Mutations in a minibinder against a Streptomyces ArsR/SmtB family transcription factor

The starting design is a 92-residue minibinder that lays its first two helices against a largely helical target, an ArsR/SmtB family transcription factor from Streptomyces. All structures and mutation effects described here are computed, not measured.

Target sequence: MFKTLGDPVRLQLLMQLAERSGAEAAVHELADVGVSLATVSHHLKRLRCIGLIESRRDGRLIYYRLGVGVRAALMQILHQRSQVNVQ

Starting binder sequence: SELERTRRRIFEHLKIYVQAFLNLFNAGEDRAATGVLMLIVEYAESQPGKSPAQERFARQARRNLEELEEGRASLREVARRVARNFRELAAN

Computed backbone of the complex, before any changes:
């Protein structure tokens, strides 16, 4: 199970960022996704490189957020899941 | 069974990824949509225990990404294919 590349960690991180009312999160504020903080940071960097999330530095912390249009698109998925959970 | 649970989990993750891809394309977020297509391919290819239909979907996704990157298909064409490919997967 842990050896499977492409596990859902990146999807889980995207959904957590979409669900946050504050829109931004530092790595330690993201819910446990079953992997090390170093692995989480790797996935966040990948998501940033492909243009799905943005980062900013505030002191010692790096905060991540979804791009404005990306968040809006993902929130539609969350609305669908909360209403019916079926498609 | 464990295999059936694995295949159902793979299907649900692909559904969310495809929804994200299509929503981003429809919103005009072309770079982000292309990024999600890359994630779909990476995810689908890496999963052990795929059904034959899921294996076919993974090959289709790889082909779509390659054609997009090589300029042989537009993002609009790829979006139509991905939607069709996923409907076929869901009907299985």
């Amino acid at each position: 199970m842990f050896k499977t590349l492409g596990d859902p960690v990146r999807l889980q991180l995207l959904m957590q960022l979409a669900e946050r009312s504050g829109a931004e999160a530092a790595v330690h504020e993201l819910a446990d996704v079953g992997v090390s903080l170093a692995t989480v940071s790797h996935h966040l960097k990948r998501l940033r490189c492909i243009g799905l999330i943005e980062s900013r530095r505030d002191g010692r912390l790096i905060y991540y957020r979804l791009g404005v249009g990306v968040r809006a698109a993902l929130m539609q998925i969350l609305h669908q899941r909360s209403q019916v959970n079926v498609q | 069974s464990e295999l059936e649970r694995t295949r159902r989990r793979i299907f649900e993750h692909l559904k969310i990824y495809v929804q994200a891809f299509l929503n981003l394309f429809n919103a005009g977020e072309d770079r982000a949509a292309t990024g999600v297509l890359m994630l779909i391919v990476e995810y689908a290819e890496s999963q052990p225990g795929k059904s034959p239909a899921q294996e076919r979907f993974a090959r289709q996704a790889r082909r779509n990404l390659e054609e997009l990157e090589e300029g042989r298909a537009s993002l609009r064409e790829v979006a139509r294919r991905v939607a069709r490919n996923f409907r076929e997967l869901a009907a299985n």

On binder helix 1, H13, I16 and Y17 gather around target L11, while Q19, N23 and L24 follow the target helix carrying V70, A73 and I77. In the next loop, binder E29 rests against target G69. On helix 2, V36 and L39 cover a hydrophobic patch formed by target L47, I50 and L52, and E42 makes salt bridges with target R10 and R46. Binder R31, S46 and Q47 hydrogen-bond to the target backbone.

Variant 1. Predicted binding after Q19→D/L39→Y is much weaker than for the starting design. Binder Q19 lies against target I77, and binder L39 against target L47, I50 and L52; with both replaced, the binder has no reliable placement. A short, charged side chain beside isoleucine and a large phenol in an aliphatic patch could each be costly, and this variant cannot separate them.

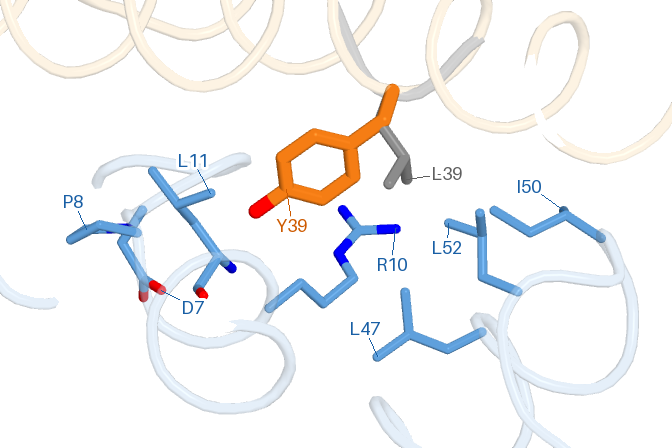
L39→Y laid onto the earlier design's pose near target L47, I50 and L52, with the old side chain gray, the new one orange and target residues blue. In every panel, a dashed line is a polar contact in that particular model; some don't hold up in repeat predictions, and the text doesn't count them.

Variant 2. L22→M/A32→P is predicted to be favorable for binding. Binder position 22, on helix 1, has no consistent target contact as either residue. Early in helix 2, A32 only grazes target G51, L52 and V70, whereas proline sits against V70. Binder H13 loses its contact with target L11. Proline often suits the first turn of a helix and adds nonpolar surface, but the gain cannot be assigned to either mutation alone. Both are carried forward in the new best design so far.

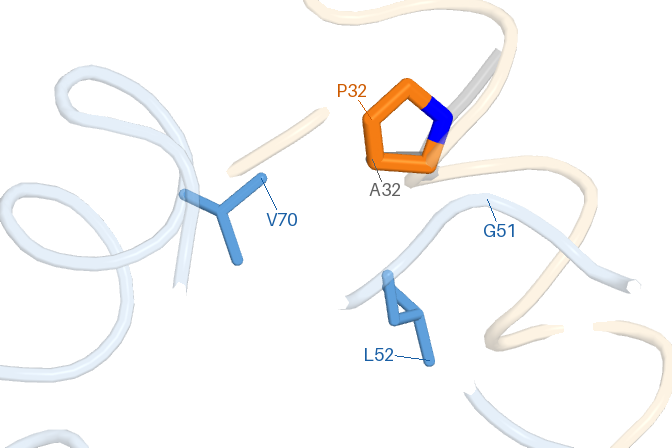
A32→P with target G51, L52 and V70.

Variant 3. In the prediction, P32→S appears to be about neutral. Serine gives up proline's packing against target V70 and only brushes G51, L52, V68 and V70. Elsewhere, binder H13 gains a hydrogen bond and packing with target D7, while binder Y43 loses its contact with D7. The proline contact therefore seems dispensable, or else these shifts make up for it. P32 stays.

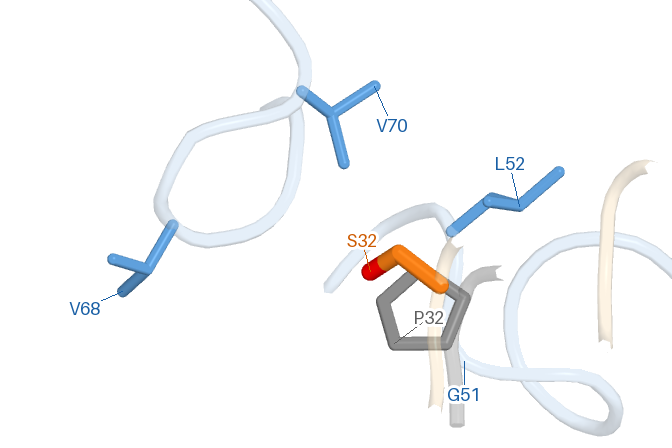
P32→S with target G51, L52, V68 and V70.

Variant 4. In this binder, L39→F sharply reduces predicted binding. Leucine reaches target L47, I50 and L52 together, but with phenylalanine no dependable complex emerges. Both residues are hydrophobic, so the likely problem is shape: a broad, rigid ring may not fit where leucine does. L39 is kept.

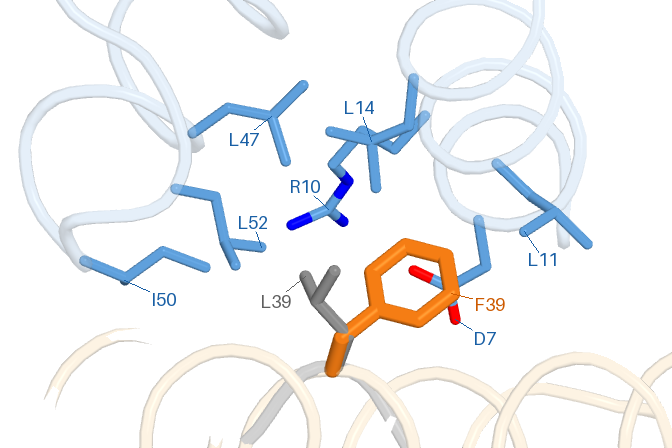
L39→F laid onto the earlier design's pose, with target L47, I50 and L52.

Variant 5. The Q19→N variant should bind the target far less tightly than the best design so far. Asparagine keeps the amide, is one methylene shorter and still touches target I77, so the contacts do not explain the drop. Glutamine's extra reach may matter, which would also fit the short aspartate in variant 1. Q19 remains.

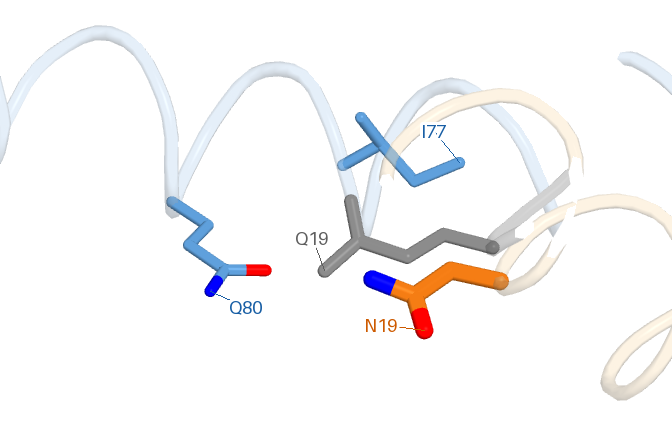
Q19→N beside target I77 and Q80.

Variant 6. With I16→L/V36→R, predicted affinity falls far below that of the best design so far. Binder I16 normally meets target L11 and binder V36 meets target L52, but the double mutant cannot be placed with confidence. Putting a long, charged arginine on a hydrophobic surface is the more drastic change, although leucine's different branching could also matter. Neither mutation is tested alone, and neither is kept.

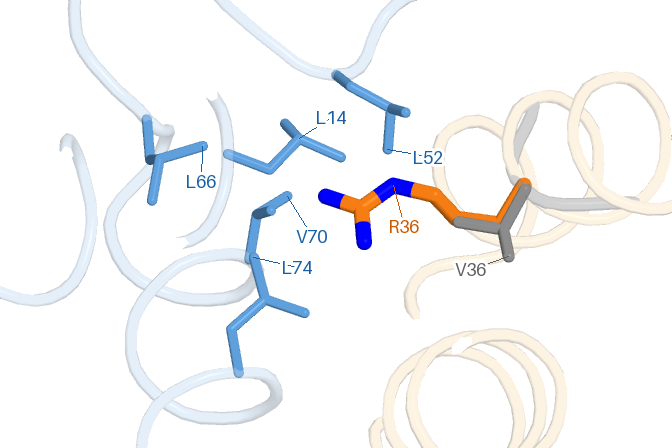
V36→R laid onto the earlier design's pose, with target L14, L52, V70 and L74.

Variant 7. Binding after L24→W is computed to be much weaker. Binder L24, late in helix 1, nestles against target V70 and A73, and with tryptophan the binding arrangement becomes uncertain. The indole is probably too large for a spot that suits a medium-sized aliphatic side chain. L24 is retained.

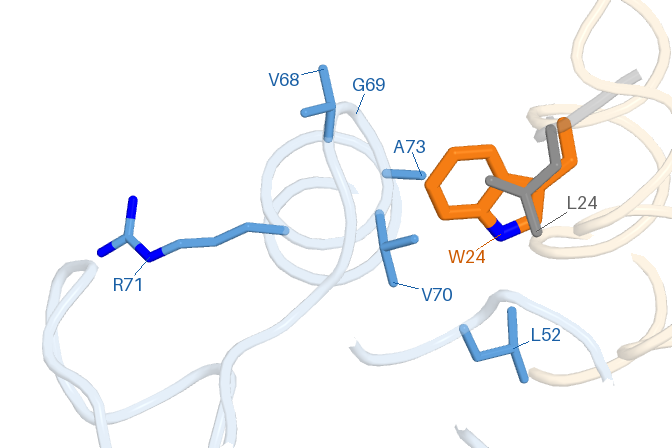
L24→W near target G69, V70 and A73.

Variant 8. L39→Y, now on its own, is predicted to be strongly unfavorable for binding. Leucine's contacts with target L47, I50 and L52 give way to a complex with no well-defined geometry. Tyrosine is thus enough to cause a large loss in this background, without the Q19→D of variant 1. Together with phenylalanine, it suggests that this patch accommodates aromatic rings poorly. The mutation is dropped.

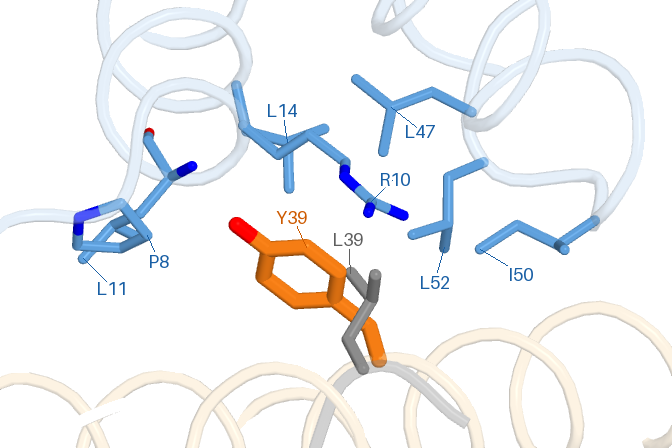
L39→Y with target L14, L47, I50 and L52.

Variant 9. As modelled, Y17→H/R31→V appears to compromise binding severely. In the best design so far, binder Y17 leans on target L11, while binder R31 makes only glancing contact with target I50. The variant yields no trustworthy pose. Histidine offers L11 a smaller, more polar ring, and valine is less suited to a helix than arginine, so either could contribute. Both original residues stay.

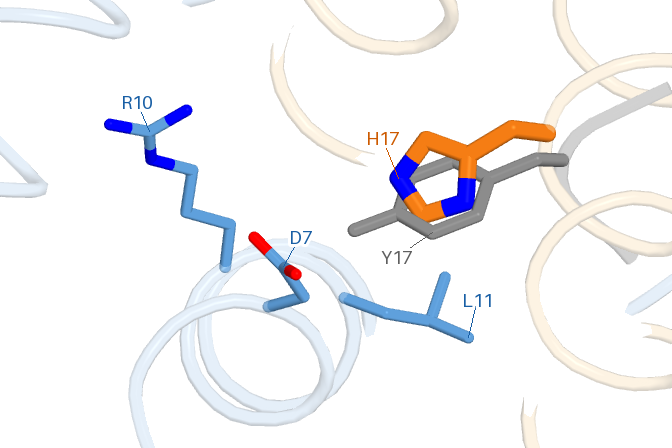
Y17→H near target D7, R10 and L11.

Variant 10. In this binder, A20→N/S46→L greatly reduces expected binding. Both original side chains are small and hardly reach the target, with binder A20 near target L74 and I77 and binder S46 near target T4. After the change, the binder's position is unresolved. Asparagine brings a polar amide to a hydrophobic surface, and leucine adds bulk at the end of helix 2, but their separate effects are unknown. Neither is carried forward.

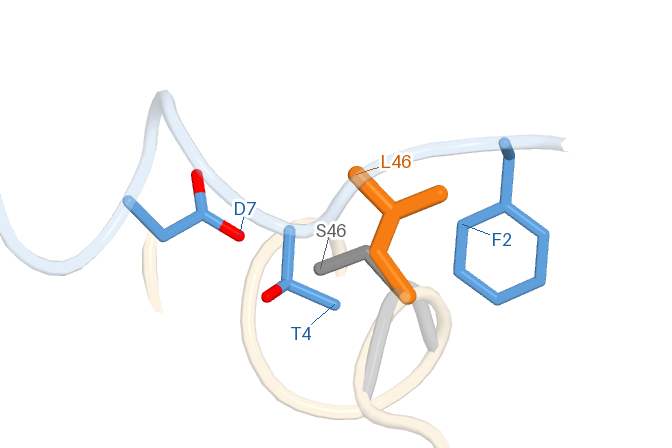
S46→L laid onto the earlier design's pose, with target F2, T4 and D7.

Variant 11. The P32→T variant is expected to bind much less tightly than the best design so far. Threonine contacts target V70 just as proline does, so the contacts leave the loss unexplained. Since serine is tolerated, a hydroxyl alone is an unlikely cause; threonine's branching next to the backbone may be awkward here. Proline is kept.

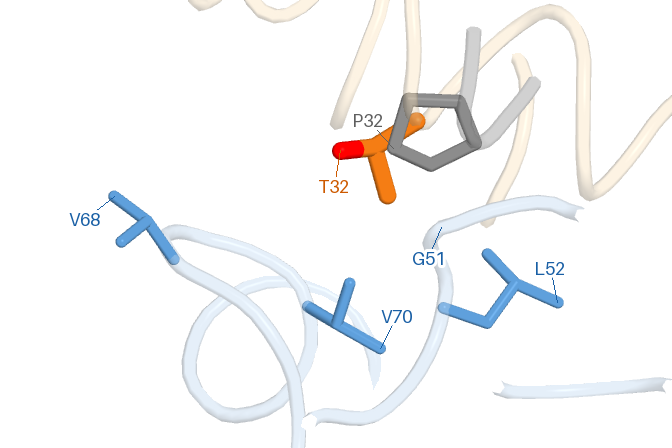
P32→T with target G51, L52, V68 and V70.

Variant 12. With L39→Q/E42→N, computed affinity drops far below that of the best design so far. Binder L39 covers target L47, I50 and L52, and binder E42 pairs with target R10 and R46; the variant finds no convincing way to dock. Glutamine makes a hydrophobic contact polar, and neutral asparagine cannot form salt bridges. Either could account for the loss, and both are discarded.

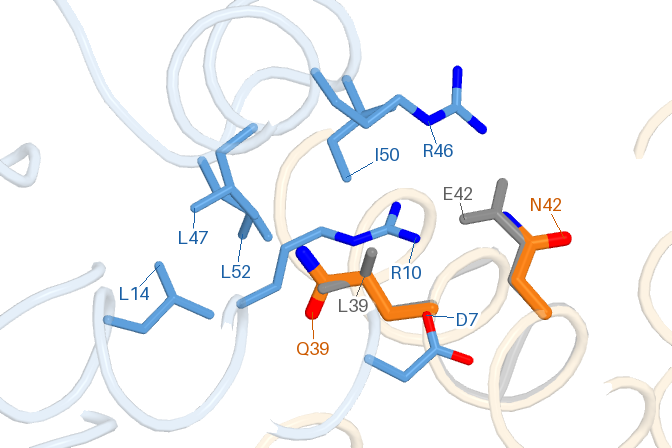
L39→Q/E42→N laid onto the earlier design's pose, with target R10, R46, L47, I50 and L52.

Variant 13. Predicted binding after E29→D is stronger. This binder loop residue keeps its charge but shortens, and its contact with target G69 becomes marginal. At the other end of the interface, binder R9 now meets target G6, and binder H13 hydrogen-bonds to and lies against target D7, which binder Y43 no longer touches. The shorter side chain may let the binder settle differently. However, the same H13 and Y43 shifts bring no gain in variant 3, so the contacts are an incomplete explanation. D29 joins the best design so far.

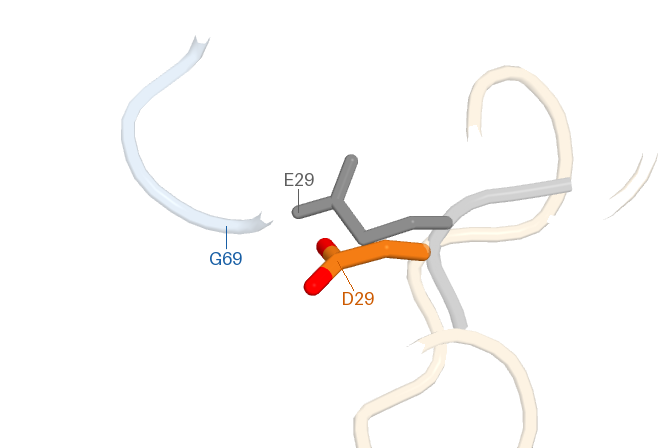
E29→D beside target G69.

Variant 14. R31→Y/L39→I is computed to be highly unfavorable for binding. Binder R31 only skims target C49, I50 and G51, while binder L39 is seated on target L47, I50 and L52. With both mutated, no credible pose is found. Isoleucine has leucine's size but branches closer to the backbone, which could spoil the fit, though the new tyrosine may equally be responsible. Neither is adopted.

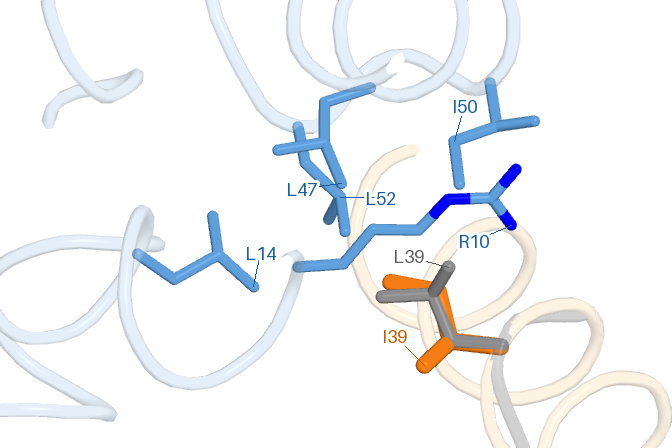
L39→I laid onto the earlier design's pose, with target L47, I50 and L52.

Variant 15. In the prediction, A20→L appears to boost binding. Alanine, on binder helix 1, scarcely reaches target A73, L74 and I77, whereas leucine lies against all three. Binder I16 also trades its contact with target I77 for one with target M15. Leucine probably fills a hydrophobic gap, a reading consistent with polar asparagine faring poorly in the double mutant of variant 10. L20 is carried forward in the new best design so far.

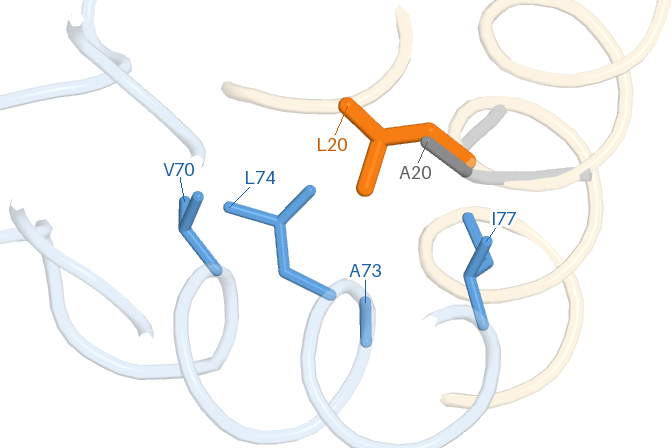
A20→L with target A73, L74 and I77.

Variant 16. In this binder, L24→K markedly reduces modelled binding. Lysine exchanges leucine's packing against target V70 and A73 for a hydrogen bond to the backbone of target V68. Binder L20 loses its contact with target A73, N23 loses its hydrogen bond to the A73 backbone, and I16 leaves target M15. New contacts between binder L39 and target R10 and between binder S46 and target D7 evidently do not compensate. As with tryptophan, the likely cost is the loss of a snug aliphatic fit, so L24 stays.

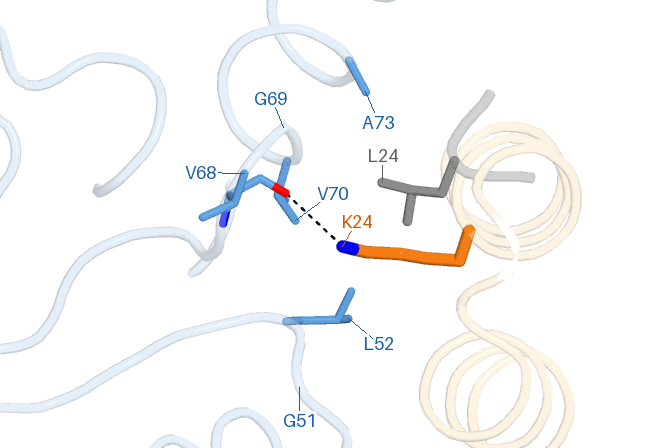
L24→K with target V68, V70 and A73.

The best design overall is variant 15, which carries A20→L/L22→M/E29→D/A32→P. It is predicted to bind far better than the starting design, with a confidently modelled interface.

Final binder sequence: SELERTRRRIFEHLKIYVQLFMNLFNAGDDRPATGVLMLIVEYAESQPGKSPAQERFARQARRNLEELEEGRASLREVARRVARNFRELAAN

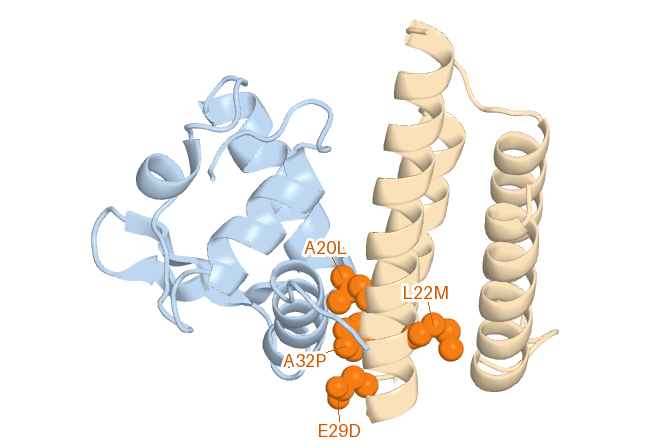
The whole final complex, with the target pale blue, the binder pale orange and the side chains that differ from the start as orange spheres.

For this target, the predictions favor well-fitted aliphatic side chains on its hydrophobic surfaces: leucine at binder position 39 against target L47, I50 and L52, at 20 against A73, L74 and I77, and at 24 against V70 and A73. Binder I16 and Y17 on target L11, V36 on L52 and the acidic E42 between R10 and R46 also carry the modelled interface, although they are changed only in double mutants. Polar contacts from binder H13 to target D7 and from N23 to A73 and Q76 flank this packing.

Beyond that core, the predictions prefer glutamine to asparagine at binder position 19, aspartate to glutamate at 29, and proline or serine to threonine at 32. They argue against aromatic rings at 39 and against tryptophan or lysine at 24. With less certainty, they also discourage polar or charged residues at 20, 36 and 39, and removing the negative charge at 42.